The target is a type II toxin of the MqsR family, from a toxin-antitoxin system in Bacillales, and the sequence used may be just one domain of the protein.

Target sequence: MNLHQNKDVVLWKIILSVILQGRDQVRNASKDEINHFLKRFRKYMHKPHNFRFVRREFDFTMLGLTLVQAKSIVSTLKYTDYYKGPSPDHNGDGTDIWVFGKLIDGEMAYIKLKISNDGLCKCLSFKPAEKPMLLPYKK

The site has two parts: a largely hydrophobic helical face near the N-terminus, and a neighbouring surface of strands and loops rich in lysine and arginine. The starting design is an 89-residue minibinder with three helices.

Starting sequence: QSFSVSPSTLALLALLIRIARRFYRSPQLSPEAKAQIREIFRIYRELMARVARRRRRRRDDDDDDEDDEIEELFERLLRNMEIFSEMLQ

Folding the sequences together gives this model.
Amino acid sequence: MNLHQNKDVVLWKIILSVILQGRDQVRNASKDEINHFLKRFRKYMHKPHNFRFVRREFDFTMLGLTLVQAKSIVSTLKYTDYYKGPSPDHNGDGTDIWVFGKLIDGEMAYIKLKISNDGLCKCLSFKPAEKPMLLPYKK
Amino acid sequence: QSFSVSPSTLALLALLIRIARRFYRSPQLSPEAKAQIREIFRIYRELMARVARRRRRRRDDDDDDEDDEIEELFERLLRNMEIFSEMLQ
């Protein structure tokens, strides 16, 4: 082993450990944090023109739902439906993204929500889950 | 979490790839370790391609499939880097 290889081994391990430590600190939101978000979301989503399905029009039609039905389901989400988040939207405005799973007629729906900086409630996804969703607070 | 791959994390990954290129050039590295580095390079190229596609989005658009693919590739990359770490002893 030469000196340059030893230096590179140390750098490799340090840099990788920094990345892994950052990843390992990701945790589930508390029930209180989830309930606070859902309360805010419901409050703002019922303001005139303040709720939008924005990125994948008609994703919920694959679940046999109308727009009104899908919006109603979003308004009834509970902390037991929580899947992951908050996660900053690094490719967007930096506001937090929250993901929920809801069983609808035997099929798990993947539901992704945010409140943007302008206070607009956005449903970024509402579609059949592509993989099993283990919901941290569901029995 | 759809975006554990922050800009700072991407910068750190780029540093790791530069170090891996130096390892790959070493005649002292075993064929098995070089094969592991080649797999790391393959995954990294795919990850960066998907990150680039994700940045080319329509207004207010988000792609769950693309975000999920990015997260999966990131986790796979880290697992392969850990495997390589074990080879360095």

All structures and effects described here are model predictions, plausible but untested by experiment. Mutations are always in the binder, and each variant is compared with the reference, the best design up to that point.

The first variant has glutamate in place of Arg59, threonine in place of Asp60 and glutamate in place of Asp61, all in the loop before helix 3. The predicted effect is positive. Arg59 has no stable partner, whereas Glu59 lies against the target's Val54 and Leu124 and takes over Asp60's salt bridge to target Lys122. Thr60 now rests on target Arg56, while position 61 stays peripheral. An acid plausibly suits this basic patch better than arginine, even with target Asp89 nearby. This variant becomes the reference.

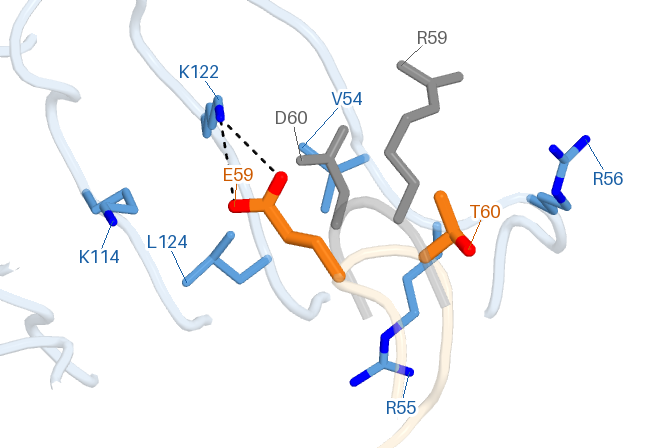
Glutamate at 59 and threonine at 60 near target Val54, Arg56, Lys122 and Leu124, with old side chains gray, new ones orange and target residues blue. Each close-up shows one of several predicted models, with close polar atoms joined by dashes; the text goes by what most predictions agree on, which may be fewer bonds.

With leucine in place of Phe23 in helix 1 and asparagine in place of loop residue Asp62, the predicted effect is neutral. Leucine still touches the target's Asp8 and Val9 but not Trp12. Asparagine gives up salt bridges to target Arg55 and Lys127, though it also removes repulsion from nearby acids, which may compensate. Neither mutation is kept.

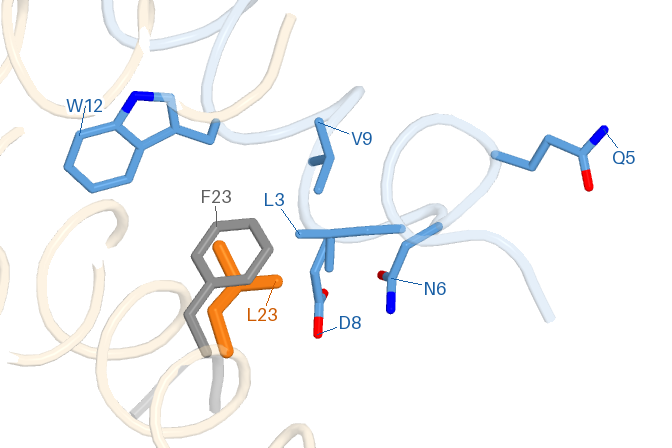
Leucine at 23 with target Asp8, Val9 and Trp12.

Serine in place of Gln1 and proline in place of Ser6, both in the N-terminal tail, are expected to help. The backbone of residue 1 trades a hydrogen bond to target Arg27 for one to Lys112. Proline keeps the contact with target His90, which the binder's Ser4 now shares, and Ser2 settles on target Ile97. The tail seems better seated along the strands, perhaps stiffened by proline. Both mutations pass into the reference.

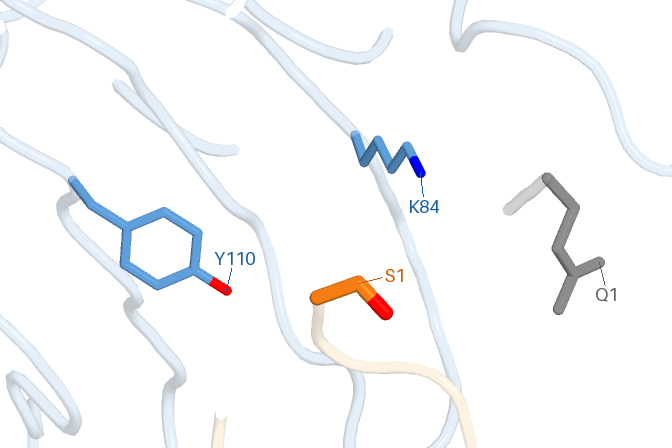
Serine at 1 with target Lys84 and Tyr110.

Asparagine in place of both Ser26, just after helix 1, and the C-terminal Gln89 is expected to make little difference. Asn26 preserves the hydrogen bond to target Gln5. Asn89 gains one to target Lys13, but the binder's Ser85 loses its bond to target Trp12. The reference stands.

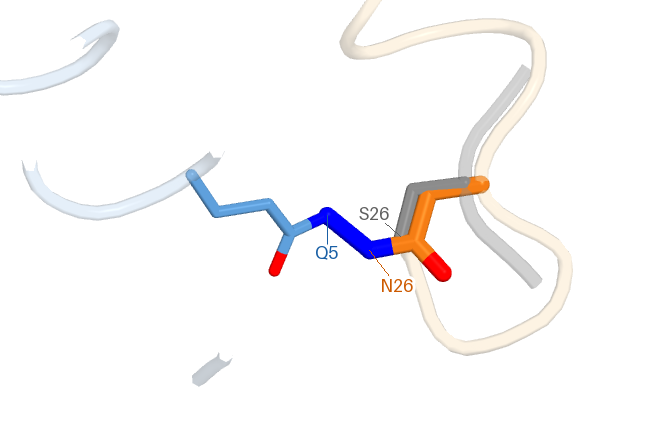
Asparagine at 26 beside target Gln5.

The next variant carries phenylalanine in place of Leu16 in helix 1, tyrosine in place of Asp65 in helix 3 and tryptophan in place of Gln89. Its predicted effect is strongly negative. Phenylalanine keeps leucine's contacts with the target's Trp12, Ile15 and Leu16 and adds Ile19. Tyr65 replaces an unfavourable charge near target Glu130 with packing and a hydrogen bond, and Trp89 finds no partner. Despite the added contacts, the tail loses several holds, possibly because a ring at 16 shifts the fit.

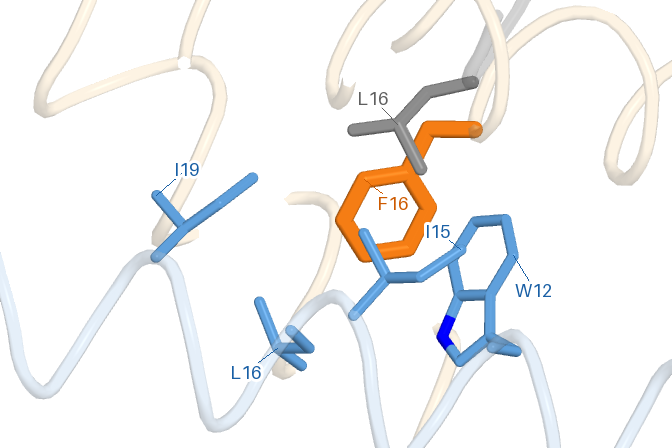
Phenylalanine at 16 among target Trp12, Ile15, Leu16 and Ile19.

Glutamine in place of Pro7 in helix 1, with leucine in place of Asp64 and tryptophan in place of Glu75 in helix 3, is expected to hurt. Gln7 loses proline's contact with target His90. Leu64 cannot reproduce aspartate's salt bridges to target Lys112 and Lys127 or its hydrogen bond to Ser125. Trp75 lies against target Arg23 without pairing its charge. Stripping acids from a basic surface is a likely cause.

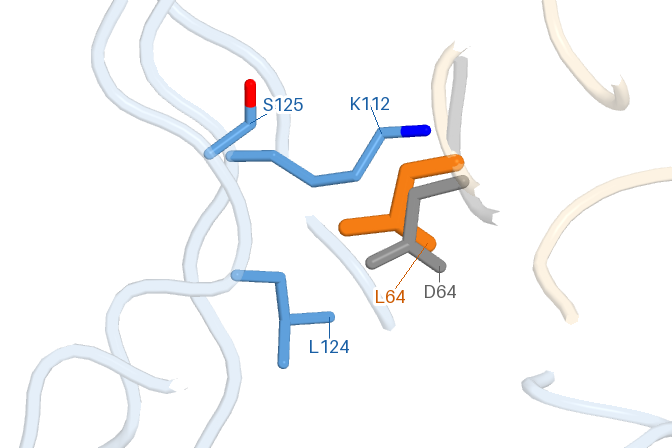
Leucine at 64 near target Lys112, Leu124 and Ser125.

For leucine in place of Phe23, together with glutamate in place of both Gln28 and Asp62 in the loops, the predicted effect is negative. Leu23 keeps the same partners, and Glu28 picks up target Leu3. Glu62 still touches target Arg55 but pairs with neither it nor Lys127. Since asparagine lost those bridges in a neutral variant, their absence alone is an unconvincing explanation.

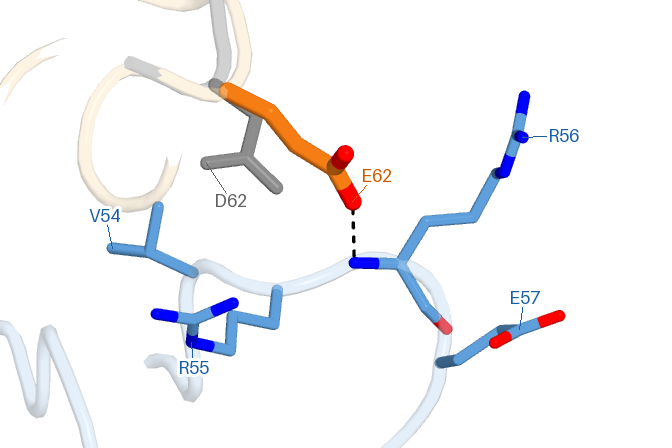
Glutamate at 62 near target Val54, Arg55 and Arg56.

In helix 2, lysine in place of Arg54 and tyrosine in place of Arg55 are expected to hurt. Lysine keeps the contact with target Asn91, and tyrosine lies against it where arginine only grazed it. The cost may lie elsewhere, as the binder's Ser4 and Thr60 lose hydrogen bonds to the backbone of target Pro88 and Arg56, respectively.

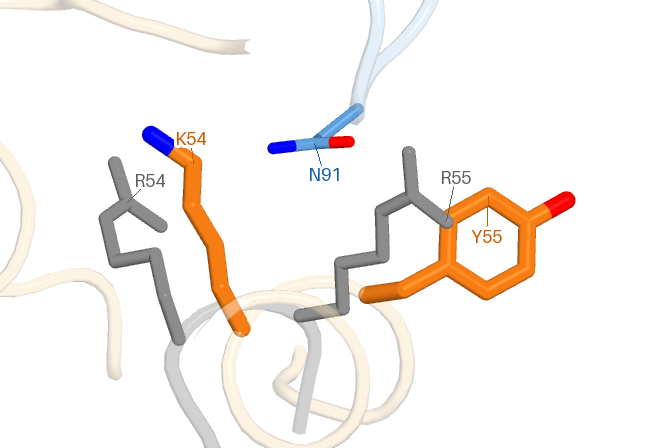
Lysine at 54 and tyrosine at 55 beside target Asn91.

Phenylalanine in place of Arg54, combined with glutamine in place of Glu75, has a negative predicted effect. Residue 54 now meets target Asn91 through a backbone hydrogen bond instead of packing. Glutamine reduces the salt bridge with target Arg23 to a hydrogen bond, which suggests that the charge matters, although the tail also loosens.

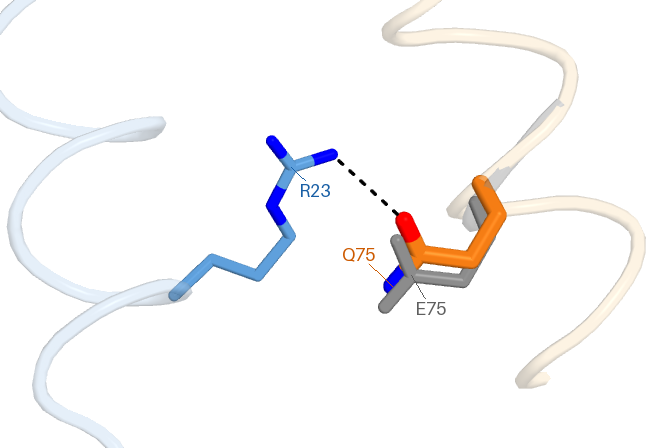
Glutamine at 75 facing target Arg23.

A variant with phenylalanine in place of Ser1 and tyrosine in place of Ile19, in helix 1, is expected to hurt. Phe1 covers target Ile97, at the expense of Ser2's contact there and the backbone bond to target Lys112. Tyr19 keeps the target's Asp8 and Leu11 but exchanges Trp12 for Ile15. Branched isoleucine may fit beside the indole better than a long aromatic ring does.

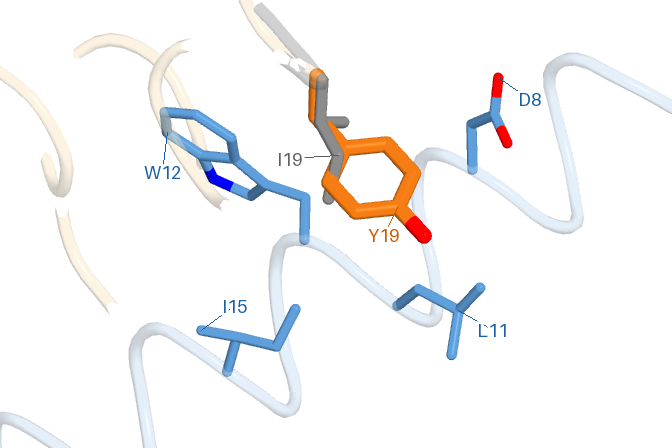
Tyrosine at 19 with target Asp8, Leu11, Trp12 and Ile15.

When proline in place of Ser26 accompanies lysine in place of Leu78 and tyrosine in place of Phe84, the latter two in helix 3, the predicted effect is strongly negative. The model cannot place this binder reliably, so its contacts are unknown. In the reference, Ser26 bonds to target Gln5, Phe84 rests on target Trp12, and Leu78 covers target Ile19, Leu20 and Arg23. A positive charge on that hydrophobic patch, next to an arginine, is a plausible culprit.

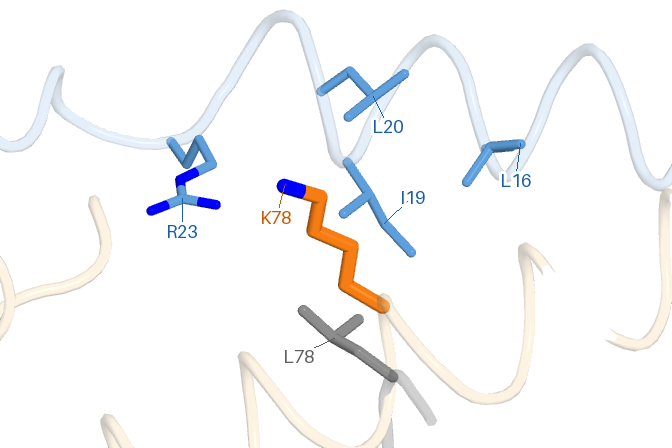
Lysine at 78 with target Leu16, Ile19, Leu20 and Arg23.

Methionine in place of Leu16 and glutamate in place of Asp64 are expected to hurt. Methionine touches the same target residues as leucine. Glutamate keeps the salt bridge to target Lys112 but loses the one to Lys127, the hydrogen bond to Ser125 and the packing on Tyr110. Aspartate's shorter reach, as well as its charge, appears to suit this spot.

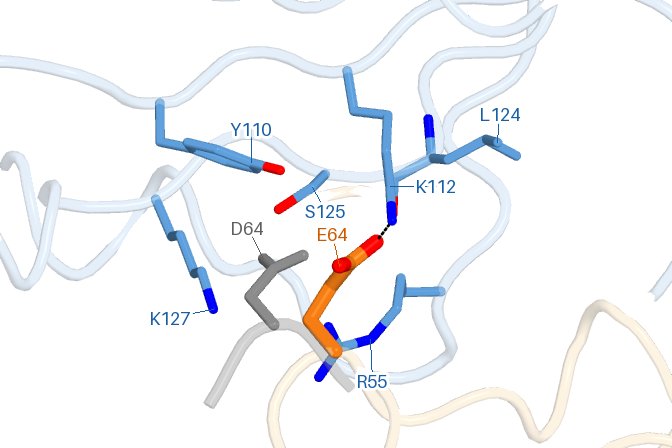
Glutamate at 64 among target Tyr110, Lys112, Ser125 and Lys127.

Another variant alters every helix, with glutamate in place of Ala20, threonine in place of Arg54 and isoleucine in place of Glu82. The predicted effect is negative. Glu20 gains a hydrogen bond to target Trp12, Thr54 nearly leaves target Asn91, and Ile82 keeps the contact with target Leu20. An acid beside the hydrophobic face may cost more in lost hydration than its bond returns, and the tail also slips.

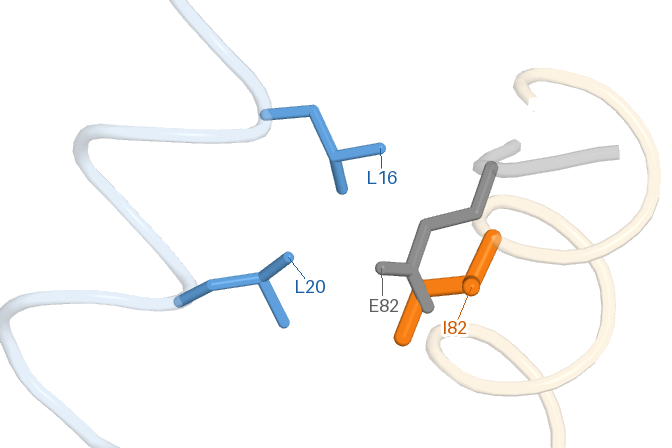
Isoleucine at 82 near target Leu16 and Leu20.

Asparagine in place of Ser26, aspartate in place of Glu59 and glycine in place of Thr60 are together expected to hurt. Asn26 only brushes target Gln5. Asp59 loses all of glutamate's contacts, including the bridge to target Lys122, and Gly60 lets go of target Arg56. Position 59 seems to need the longer acid, though glycine may also loosen the loop.

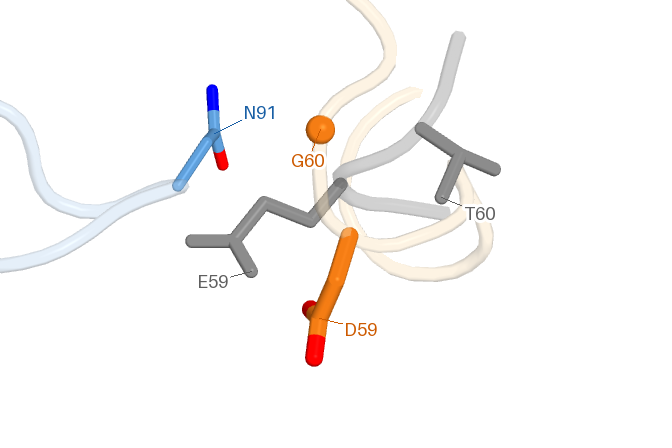
Aspartate at 59 and glycine at 60, with target Asn91.

The predicted effect of glutamate in place of Pro6 and serine in place of loop residue Asp63 is neutral. Glu6 hydrogen-bonds to target His90 where proline packed against it. Ser63 gives up a salt bridge to target Lys112, which may be dispensable because Asp64 also serves that lysine. The reference is unchanged.

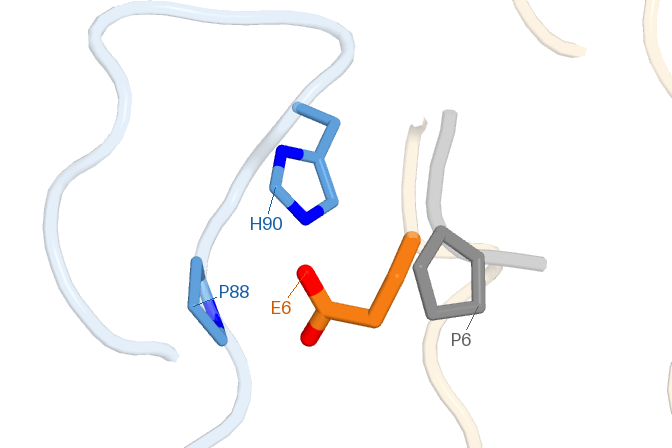
Glutamate at 6 near target Pro88 and His90.

In the tail, phenylalanine in place of Ser2 and histidine in place of Pro6 are expected to hurt. Phe2 loses serine's hydrogen bond to target Ser87 and its contact with Ile97, while His6 scarcely meets target His90. Ser1 and Ser4 lose their holds too, suggesting that these rings keep the tail from lying close to the target.

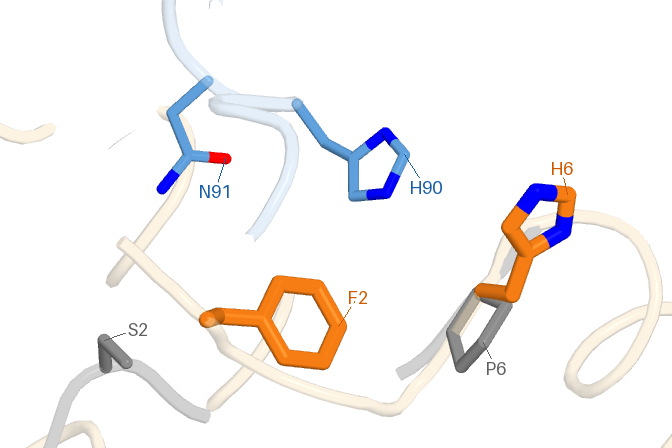
Phenylalanine at 2 and histidine at 6 near target His90 and Asn91.

With phenylalanine in place of Leu16 and asparagine in place of Arg55, the predicted effect is strongly negative. Residue 55 remains marginal at target Asn91. Phe16 again extends to target Ile19, and the tail again loses contacts. Two large setbacks share this phenylalanine, which points to excess bulk at 16, although it is never tried alone.

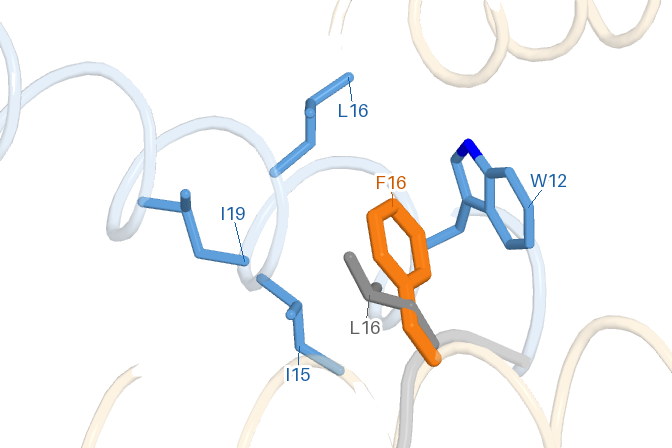
Phenylalanine at 16 against target Trp12, Ile15, Leu16 and Ile19.

Asparagine in place of Ser26, alanine in place of Asp63 and glutamate in place of Asp65 are expected to help. Asn26 drops the hydrogen bond to target Gln5 and Ala63 the bridge to target Lys112, but Glu65 escapes aspartate's close approach to target Glu130. The binder's Leu12 and Phe23 gain packing on target Val18 and Gln5, respectively. Less repulsion around the crowded acidic stretch may explain the gain. All three mutations join the reference.

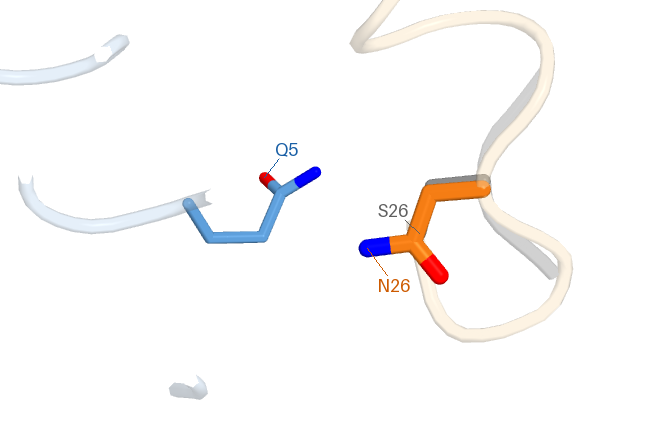
Asparagine at 26 with target Gln5.

Aspartate in place of Ser2, alanine in place of Arg57 and glycine in place of Ser85 have a strongly negative predicted effect. Asp2 loses serine's hold on target Ser87 and Ile97, and Ser1's backbone bonds to target Tyr110 and Lys112 disappear. Position 57 has no steady partner in either form. Gly85 forfeits the hydrogen bond to target Trp12 and may weaken helix 3. These mutations are discarded.

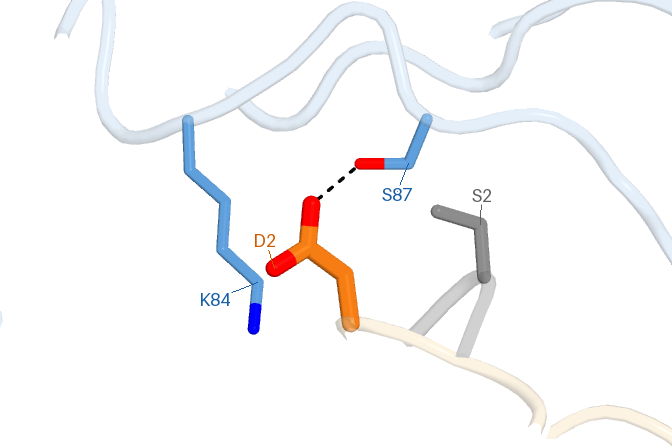
Aspartate at 2 near target Lys84 and Ser87.

The best design overall is the current reference, carrying Ser1, Pro6, Asn26, Glu59, Thr60, Glu61, Ala63 and Glu65. Its predicted advantage over the start is large, and its interface is modelled with confidence.

Final sequence: SSFSVPPSTLALLALLIRIARRFYRNPQLSPEAKAQIREIFRIYRELMARVARRRRRRETEDADEEDDEIEELFERLLRNMEIFSEMLQ

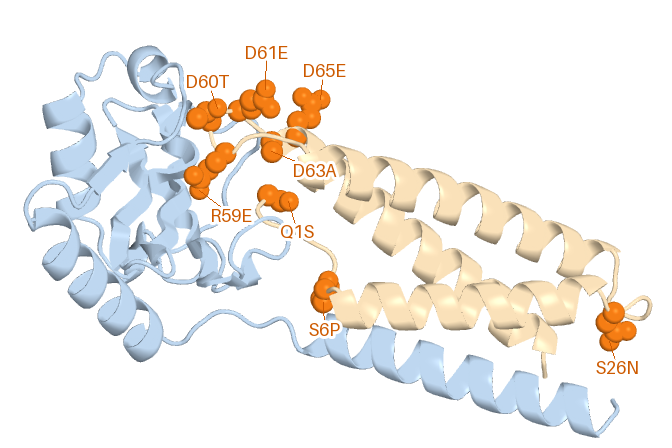
The final complex, with the target pale blue, the binder pale orange and side chains that differ from the start as orange spheres.

Because mutations come in groups, preferences at single positions are inferences. On the target's helical face, from Trp12 to Leu20, the predictions favor a close hydrophobic fit, supplied by the binder's Leu12, Leu16, Ile19, Leu78, Met81, Phe84 and Leu88. They disfavor aromatic rings at 16 and 19 and a positive charge at 78. At the edges of that face, the binder's Arg22 and Glu75 pair with the target's Asp8 and Arg23.

On the basic surface, the predictions favor acids of the proper length: glutamate at 59 for target Lys122, and aspartate at 64 for target Lys112, Lys127 and Ser125, with threonine at 60 beside target Arg56. The acid at 63 is dispensable, and negative charge close to target Glu130 seems best limited. Along the strands and target His90, they favor a compact tail, with serines at 1, 2 and 4 and prolines at 6 and 7, and disfavor aromatic residues at 1, 2 and 6 or aspartate at 2.